# Side chains at the interface of a CdiI minibinder

The target was a CdiI C-terminal domain-containing protein from Pseudomonas abietaniphila, and the sequence used may be one domain of it. Its site spanned several strands and their neighbouring loops, mixing aromatic surface with polar and charged groups.

Target sequence: MSFNVIVSDNVSEHYNEPVIEGSFDLSGNHEKFSLALSYWTREQYLESWRCSINAGLKIGQHTAIITSMRDPQNANFIPVWIFYYGGLECLVQNKILFLQDYGGEFSPNSVNSYIRQRETHNEDGARISEWVVPVQEVLAGFDALI

Starting 90-residue minibinder: NVRRARSRYRLLRELQDELIEAIEIAADKGVIPKQDAAEILRLLQEAREPDSDDEESDEEDESSSQSARDILHWAQRFLRAPLKRKLKAQ

Computed backbone of the complex, before any changes:
Amino acid sequence: MSFNVIVSDNVSEHYNEPVIEGSFDLSGNHEKFSLALSYWTREQYLESWRCSINAGLKIGQHTAIITSMRDPQNANFIPVWIFYYGGLECLVQNKILFLQDYGGEFSPNSVNSYIRQRETHNEDGARISEWVVPVQEVLAGFDALI
Amino acid sequence: NVRRARSRYRLLRELQDELIEAIEIAADKGVIPKQDAAEILRLLQEAREPDSDDEESDEEDESSSQSARDILHWAQRFLRAPLKRKLKAQ
Repeated sequence: MSFNVIVSDNVSEHYNEPVIEGSFDLSGNHEKFSLALSYWTREQYLESWRCSINAGLKIGQHTAIITSMRDPQNANFIPVWIFYYGGLECLVQNKILFLQDYGGEFSPNSVNSYIRQRETHNEDGARISEWVVPVQEVLAGFDALI
Repeated sequence: NVRRARSRYRLLRELQDELIEAIEIAADKGVIPKQDAAEILRLLQEAREPDSDDEESDEEDESSSQSARDILHWAQRFLRAPLKRKLKAQ
């Protein structure tokens, strides 16, 4: 059981948009993501992650981090990674927040507050992919990106 | 129902190229935001099965994003009505 997070120093281009590629190691499973740079900079992503982790640890329920932030006036959804705390371990899922659910008032600074109770199955009855990782390594991994 | 879920995932994969083209056209015509299109297209690419031409030798390269498949499932419900209208128009 292990965790790591990598965010590239290089900018790539996917579908006519600048991105920074990243990945998680979730207990031996490698999961990729892209930080879209049309709206947020690399530094804005990392500051948002720091704030979400600090706030999430204080409440003790979950932390959500945004991996692709969009202008809420020009997009309908954003992907997030959610770390549900459970003692020394957390359960990790990747989900979408649909911005229309927030009445045009989505605030990235409050992203943890939009996360509902953890679900194990989607509406079709299929299991949602989920990984167990150690909280200490999650914190160390994100701290190392500073 | 597990069998319905597997059949639905297989159908979605078989339609991937048509879905990519439809999303690109929709973005070019302004029907969906370009930022939504870019995200969906990245998810479709990450959710692809490993390259069938080299299934045995590229285990690390063959791992497709499981999280992207989960997210693509949710996002495709968002796009179902536009795709349905496009298929009927053919």

The binder met the site mainly through helix 2, helix 3 and the loop between them. Every structure and binding effect described here was computed, not measured. Each design made substitutions in the parent, the best binder up to that point, and was compared with it.

## 1. R42M, Q66Y and I71V

Together, R42M, Q66Y and I71V gave a poorer predicted binder, and the starting design remained the parent. Arg42, in helix 2, had rested against the target's His14, Tyr15 and Val19 and formed a salt bridge with Glu17. Methionine cannot supply that charge. However, no reliable pose emerged, and Gln66 and Ile71 had also touched the target, so the cause was unresolved.

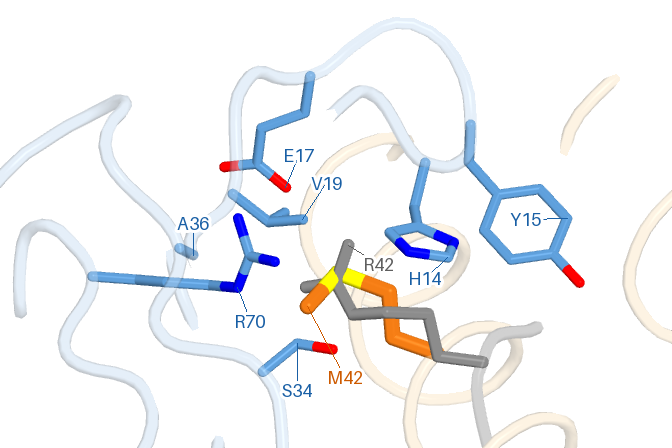
R42M near target His14, Tyr15, Glu17 and Val19, with the old side chain gray, the new one orange and target residues blue. Throughout, dashed lines are the polar contacts of just the one model drawn; a bond that most other predictions lack is treated as absent in the text.

## 2. S63R, Q66I and H73K

The design with S63R, Q66I and H73K was a better predicted binder and became the parent. In the loop, Gln66 had touched target Trp131 and made a backbone hydrogen bond to Glu31. Ile66 instead lay against target Asn94 and Ile96, a plausible home for a nonpolar side chain. In helix 3, Lys73 replaced histidine's hydrogen bond to target Asp124 with a salt bridge, while the new Arg63 only grazed the target. The pose also shifted, so no single substitution could take the credit.

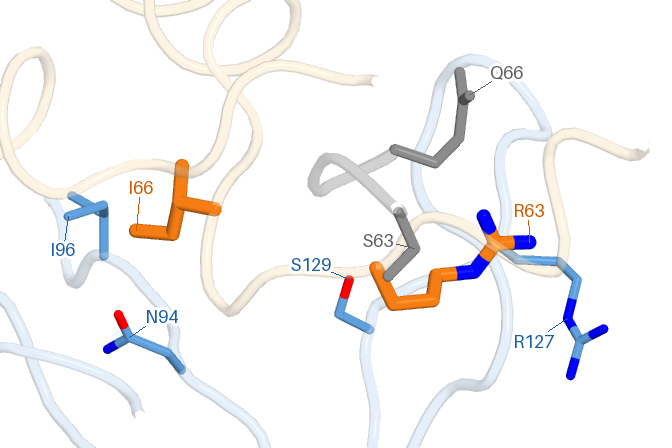
Q66I and S63R near target Asn94, Ile96, Arg127 and Ser129, with the old binder laid onto the new pose.

## 3. Q35S and P50K

Adding Q35S and P50K produced a far better predicted binder, which became the parent. Ser35 kept glutamine's contact with target Arg70 and added a hydrogen bond to Glu17. Pro50 had made no lasting contact, whereas Lys50 bonded to the backbone of target His30 and paired with Glu31. These new polar links along helix 2 apparently outweighed the losses, including the salt bridge from binder Glu39 to target Arg70.

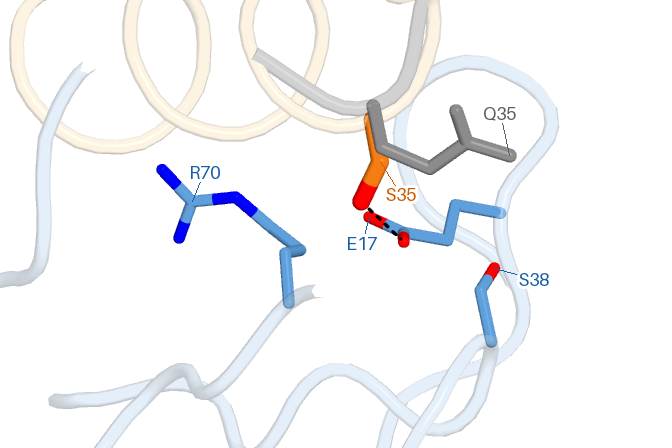
Q35S beside target Glu17, Ser38 and Arg70.

## 4. R42I, L43I and A68S

R42I, L43I and A68S made a far poorer predicted binder, with no dependable pose. Isoleucine could not reproduce the side-chain bonds from Arg42 to target Glu17 and the His14 backbone. Since binder Leu43 and Ala68 had made little or no contact, losing the arginine was the likeliest cause.

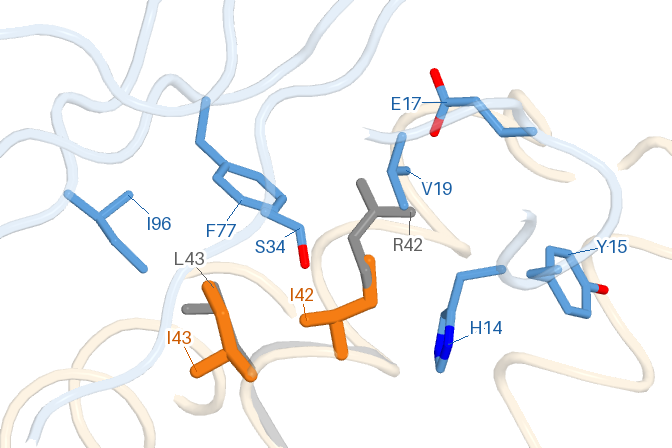
R42I and L43I near target His14, Tyr15, Glu17, Phe77 and Ile96.

## 5. D36N and S67Q

With D36N and S67Q, the design was a much poorer predicted binder and could not be placed reliably. Asp36, in helix 2, had formed a salt bridge with target Arg70, hydrogen-bonded to Asn76 and touched Ala75 and Phe77. Binder Ser67 had no stable contact. Asparagine is similar in size to aspartate but neutral, suggesting that the charge mattered.

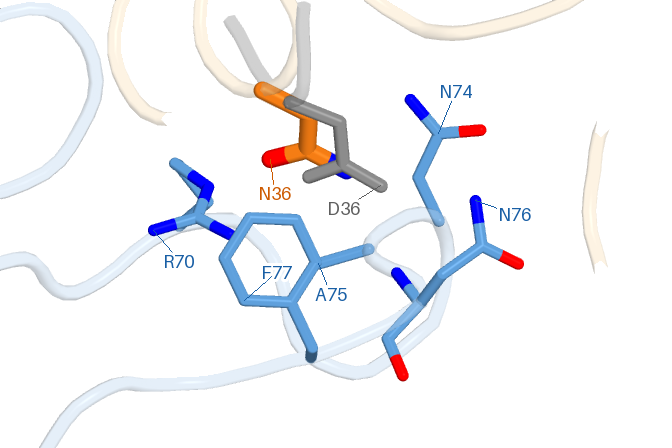
D36N near target Arg70, Asn76 and Phe77, with the variant laid onto the parent's pose.

## 6. E46I, D70N and A81I

A poorer predicted binder came from E46I, D70N and A81I. The first two removed binder acids lying near target Glu31 and Asp124, respectively, which might have been expected to relieve repulsion. Ile46 still touched target Lys32, but Asn70 and Ile81 made no lasting contact. Binder Ser35 lost its bond to target Glu17, perhaps offsetting any relief.

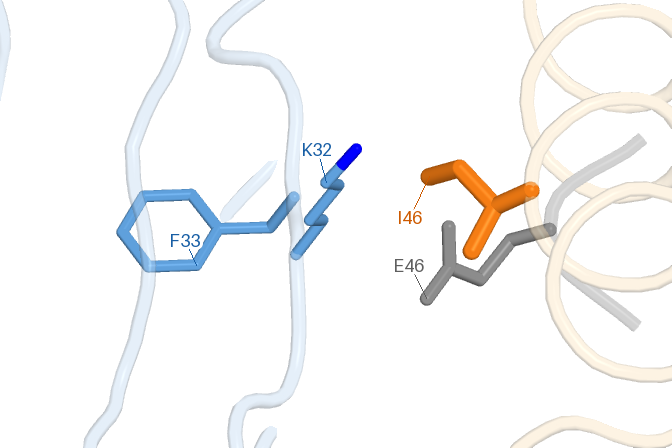
E46I beside target Lys32 and Phe33.

## 7. D36N, A38K and R42I

Combining D36N, A38K and R42I yielded a far poorer predicted binder. The salt bridges to target Arg70 and Glu17 each lost their binder partner, and a long lysine replaced the alanine beside Glu17. Without a trustworthy pose, these effects could not be separated.

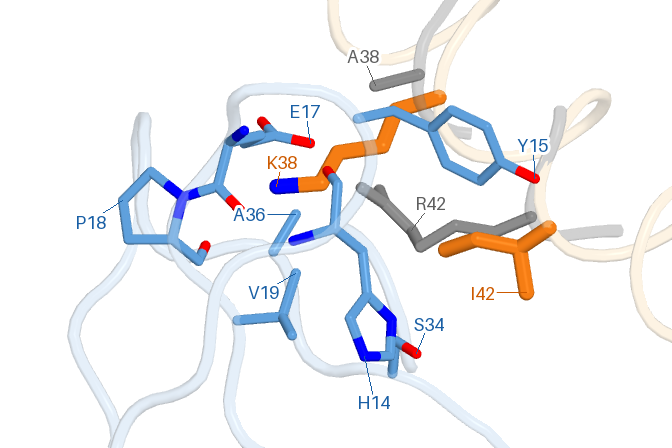
R42I and A38K near target His14, Tyr15, Glu17 and Val19, with the variant laid onto the parent's pose.

## 8. D36N, Q45D and A81I

D36N, Q45D and A81I resulted in a much poorer predicted binder, again with an uncertain pose. Besides neutralising Asp36, the design shortened and charged Gln45, which had hydrogen-bonded to target Tyr15. Either change could have loosened helix 2, whereas Ala81 had no steady contact to lose.

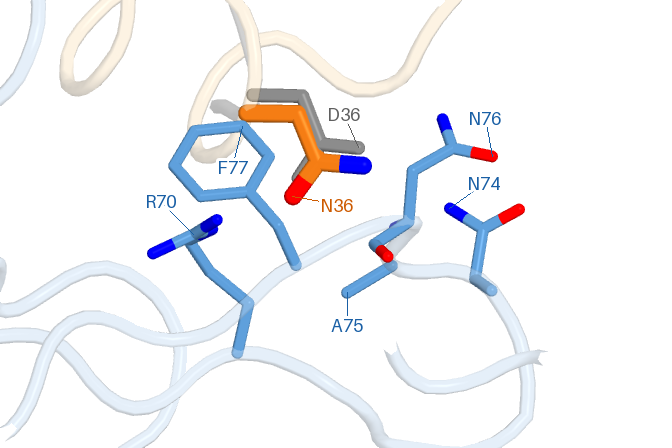
D36N near target Arg70, Ala75, Asn76 and Phe77, with the variant laid onto the parent's pose.

## 9. D36N and A38K

The pair D36N and A38K was a far poorer predicted binder and had no convincing pose. Binder Arg42 and Gln45 were intact this time. That pointed to the missing charge opposite target Arg70, though crowding by Lys38 near target Glu17 remained possible.

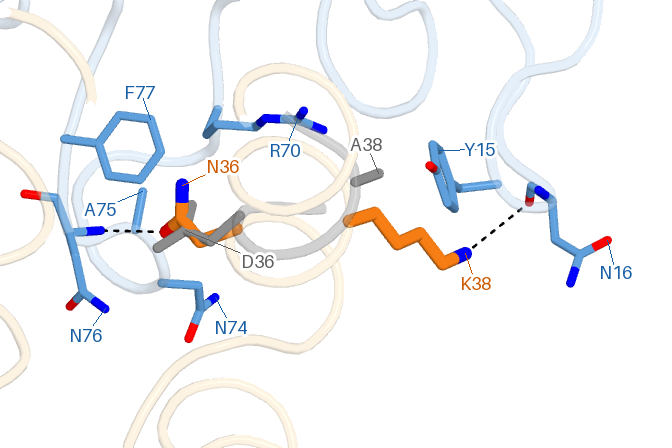
D36N and A38K near target Tyr15, Asn16, Arg70 and Asn76.

## 10. R42W and R77N

Substituting R42W and R77N left a much poorer predicted binder that could not be positioned with confidence. Binder Arg77 had only brushed target Phe98, so position 42 was the stronger suspect. Tryptophan offers ample packing surface but lacks arginine's flexibility and its charge for target Glu17.

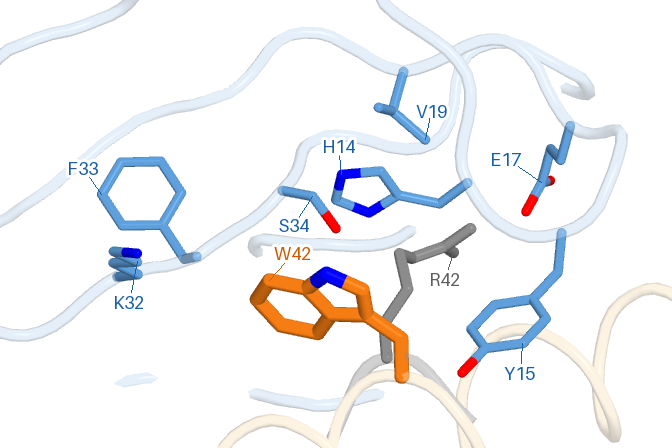
R42W near target His14, Tyr15, Glu17 and Val19.

## 11. E14A, A38K and D70N

E14A, A38K and D70N gave a far poorer predicted binder. Lys38 lay against target Tyr15 and Glu17 without forming a salt bridge, while binder Ala14 and Asn70 made no stable contact. The hydrogen bonds from binder Ser35 to target Glu17 and from Arg42 to the His14 backbone disappeared, possibly through crowding. Still, a pose survived with Lys38, which strengthened the case against D36N in design 9.

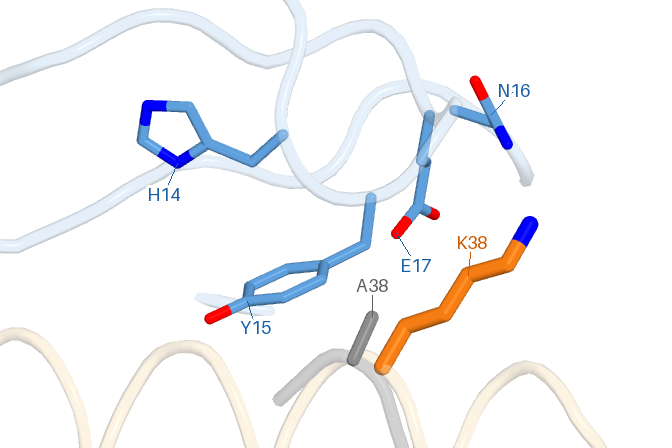
A38K beside target His14, Tyr15, Asn16 and Glu17.

## 12. R63H and W74L

The design carrying R63H and W74L was a much poorer predicted binder. Trp74, in helix 3, had covered target Phe77, Ile96 and Phe98, and the smaller leucine no longer reached Ile96. This hydrophobic patch may need a broad ring. However, His63 also made less contact than the arginine, and binder Ser35 lost its bond to target Glu17.

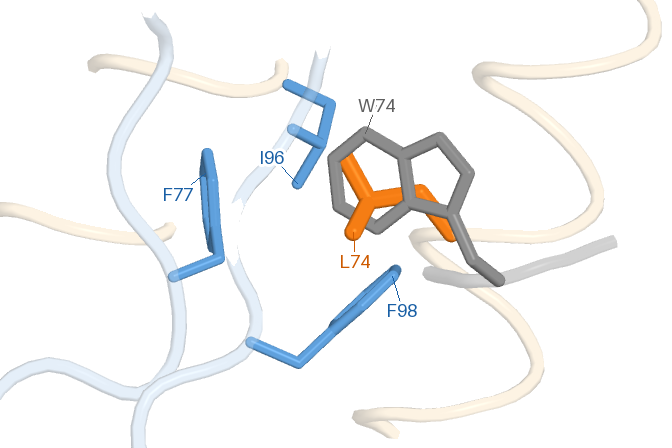
W74L against target Phe77, Ile96 and Phe98.

## 13. E39Q, R63F and I66F

E39Q, R63F and I66F produced a far poorer predicted binder with no reliable pose. Glu39 had hydrogen-bonded to target Ser68 and nestled against Arg70, Phe77 and Pro79. Glutamine may have suited that positive neighbourhood less well, or the two bulky rings may have disturbed the binder loop, where Ile66 had fitted against target Asn94 and Ile96.

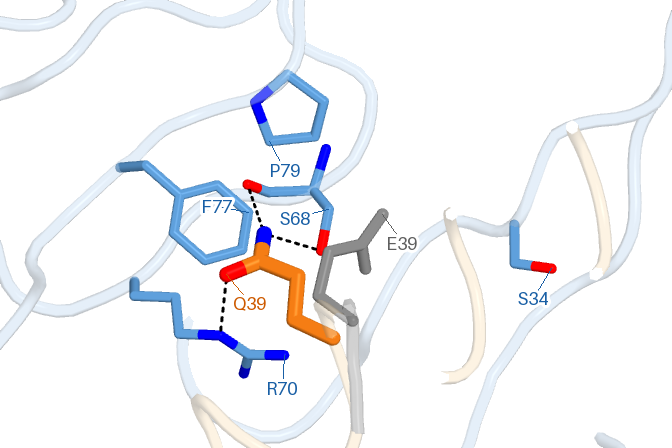
E39Q near target Ser68, Arg70, Phe77 and Pro79.

## 14. P33F, E46D and R63A

From P33F, E46D and R63A came a much poorer predicted binder. Proline had touched only target Asn74, and phenylalanine also reached Ala75 and Asn76. The shorter Asp46 barely met target Lys32, and Ala63 stayed peripheral. Binder Ser35 switched its bond from target Glu17 to the Asn74 backbone, and Ala38 and Glu39 lost packing, suggesting that helix 2 sat less well.

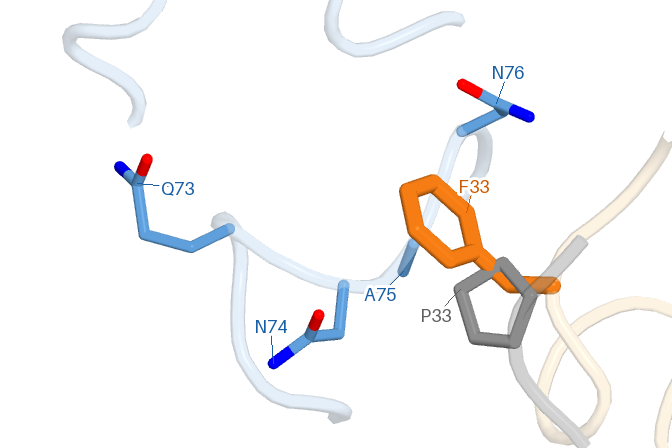
P33F near target Gln73, Asn74, Ala75 and Asn76.

## 15. E46L and K50R

E46L with K50R was a far poorer predicted binder. Leu46 kept the contact with target Lys32 but gave up the negative charge beside it. Arg50 preserved the salt bridge to target Glu31 but lacked lysine's bond to the His30 backbone. Lysine's compact tip may fit better, although these modest differences did not fully explain so large a drop.

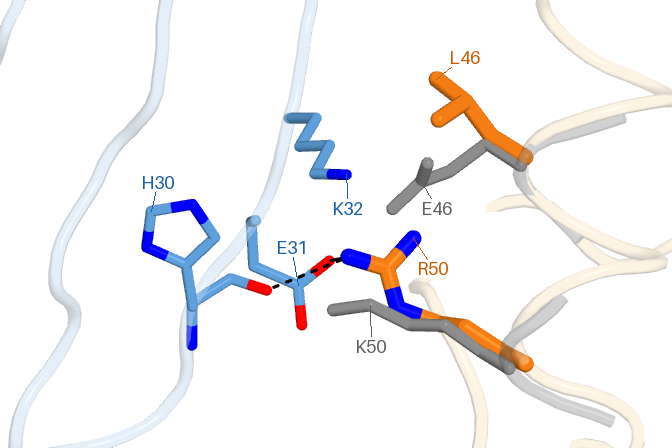
K50R and E46L near target His30, Glu31 and Lys32.

## 16. D36V, E39D and R63E

Introducing D36V, E39D and R63E made a much poorer predicted binder, whose pose was uncertain. Valine could reproduce neither the charge nor the side-chain hydrogen bonds of Asp36. The other acid facing target Arg70 was shortened, and Glu63 put a negative charge where arginine had skimmed target Glu31. All three could have contributed.

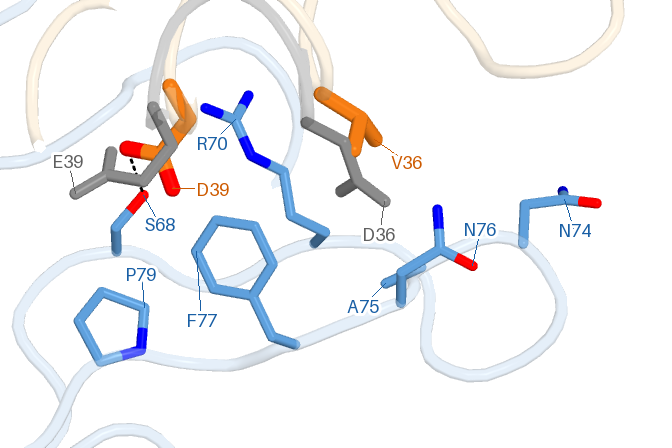
E39D and D36V near target Ser68, Arg70, Asn76 and Phe77.

## 17. P33N, Q45M and E46Y

P33N, Q45M and E46Y yielded a poorer predicted binder. Tyr46 kept the contact with target Lys32, reached Phe33 and hydrogen-bonded to Ser34. Against that, Met45 lost glutamine's bond to target Tyr15, Asn33 scarcely touched target Asn74, and binder Trp74 lost contact with target Phe77. The losses apparently outweighed the gains.

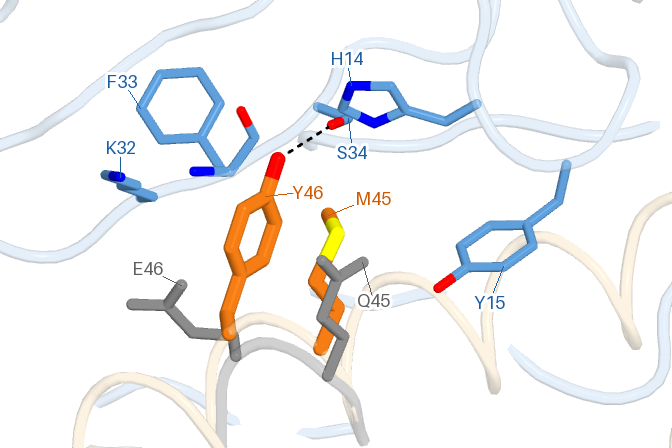
E46Y and Q45M near target Tyr15, Lys32, Phe33 and Ser34.

## 18. S35W, E39D and S65L

With S35W, E39D and S65L, the design was a far poorer predicted binder, and its pose shifted. Trp35 touched more of the target but lacked serine's bond to Glu17. Asp39 kept the bond to target Ser68 and paired with Arg70, while binder Asp36 lost that pairing. Ser65 had bonded to target Asn94 and lain against Trp81 and Trp131, yet Leu65 made no lasting contact. Both sites may suit a small polar residue.

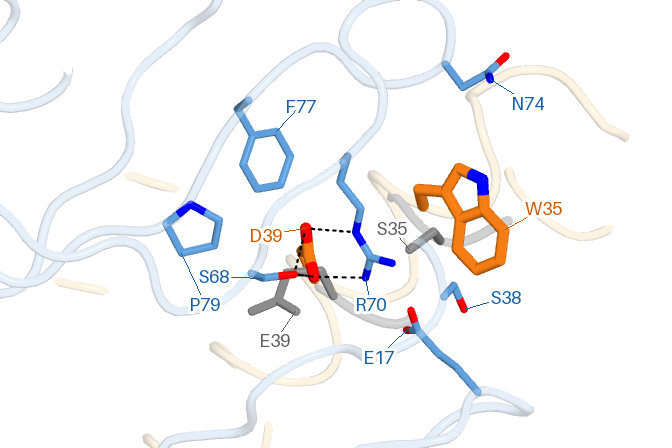
E39D and S35W near target Glu17, Ser68, Arg70 and Phe77.

## The best design

Design 3, carrying S63R, Q66I, H73K, Q35S and P50K, was the best overall. It was a far better predicted binder than the start, with a confidently modelled interface.

Final sequence: NVRRARSRYRLLRELQDELIEAIEIAADKGVIPKSDAAEILRLLQEAREKDSDDEESDEEDERSSISARDILKWAQRFLRAPLKRKLKAQ

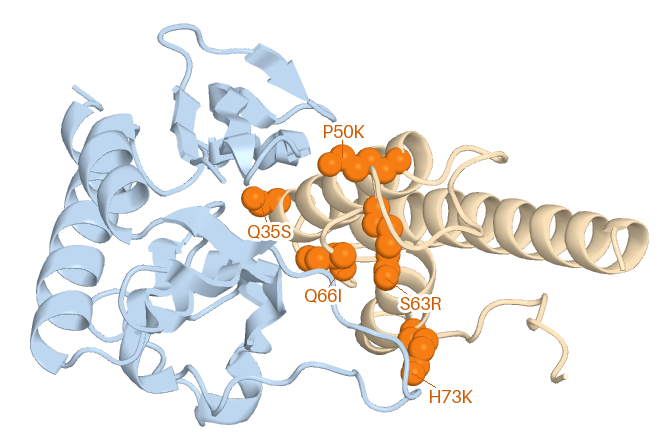
The final complex, with the target pale blue, the binder pale orange and side chains that differ from the start as orange spheres.

## What the predictions favored

Substitutions always came in groups, so these preferences are inferences. The predictions most consistently favored two charged residues in binder helix 2: Asp36, facing target Arg70 and Asn76, and Arg42, facing target Glu17 and His14. Every design that replaced either lacked a reliable pose.

Around them, the predictions favored a small hydrogen-bonding Ser35 and a compact Ala38 by target Glu17, Glu39 by target Ser68, Gln45 by target Tyr15, and Lys50 by target His30 and Glu31. In the binder loop and helix 3, they favored a small polar Ser65 and a nonpolar Ile66 near target Asn94, Lys73 opposite target Asp124, and the broad ring of Trp74 over target Phe77, Ile96 and Phe98.

They argued against neutralising Asp36 or Arg42, shrinking Trp74, or trading hydrogen bonds for bulk. Removing apparent repulsion at binder Glu46 or Asp70 brought no predicted gain in any combination tried.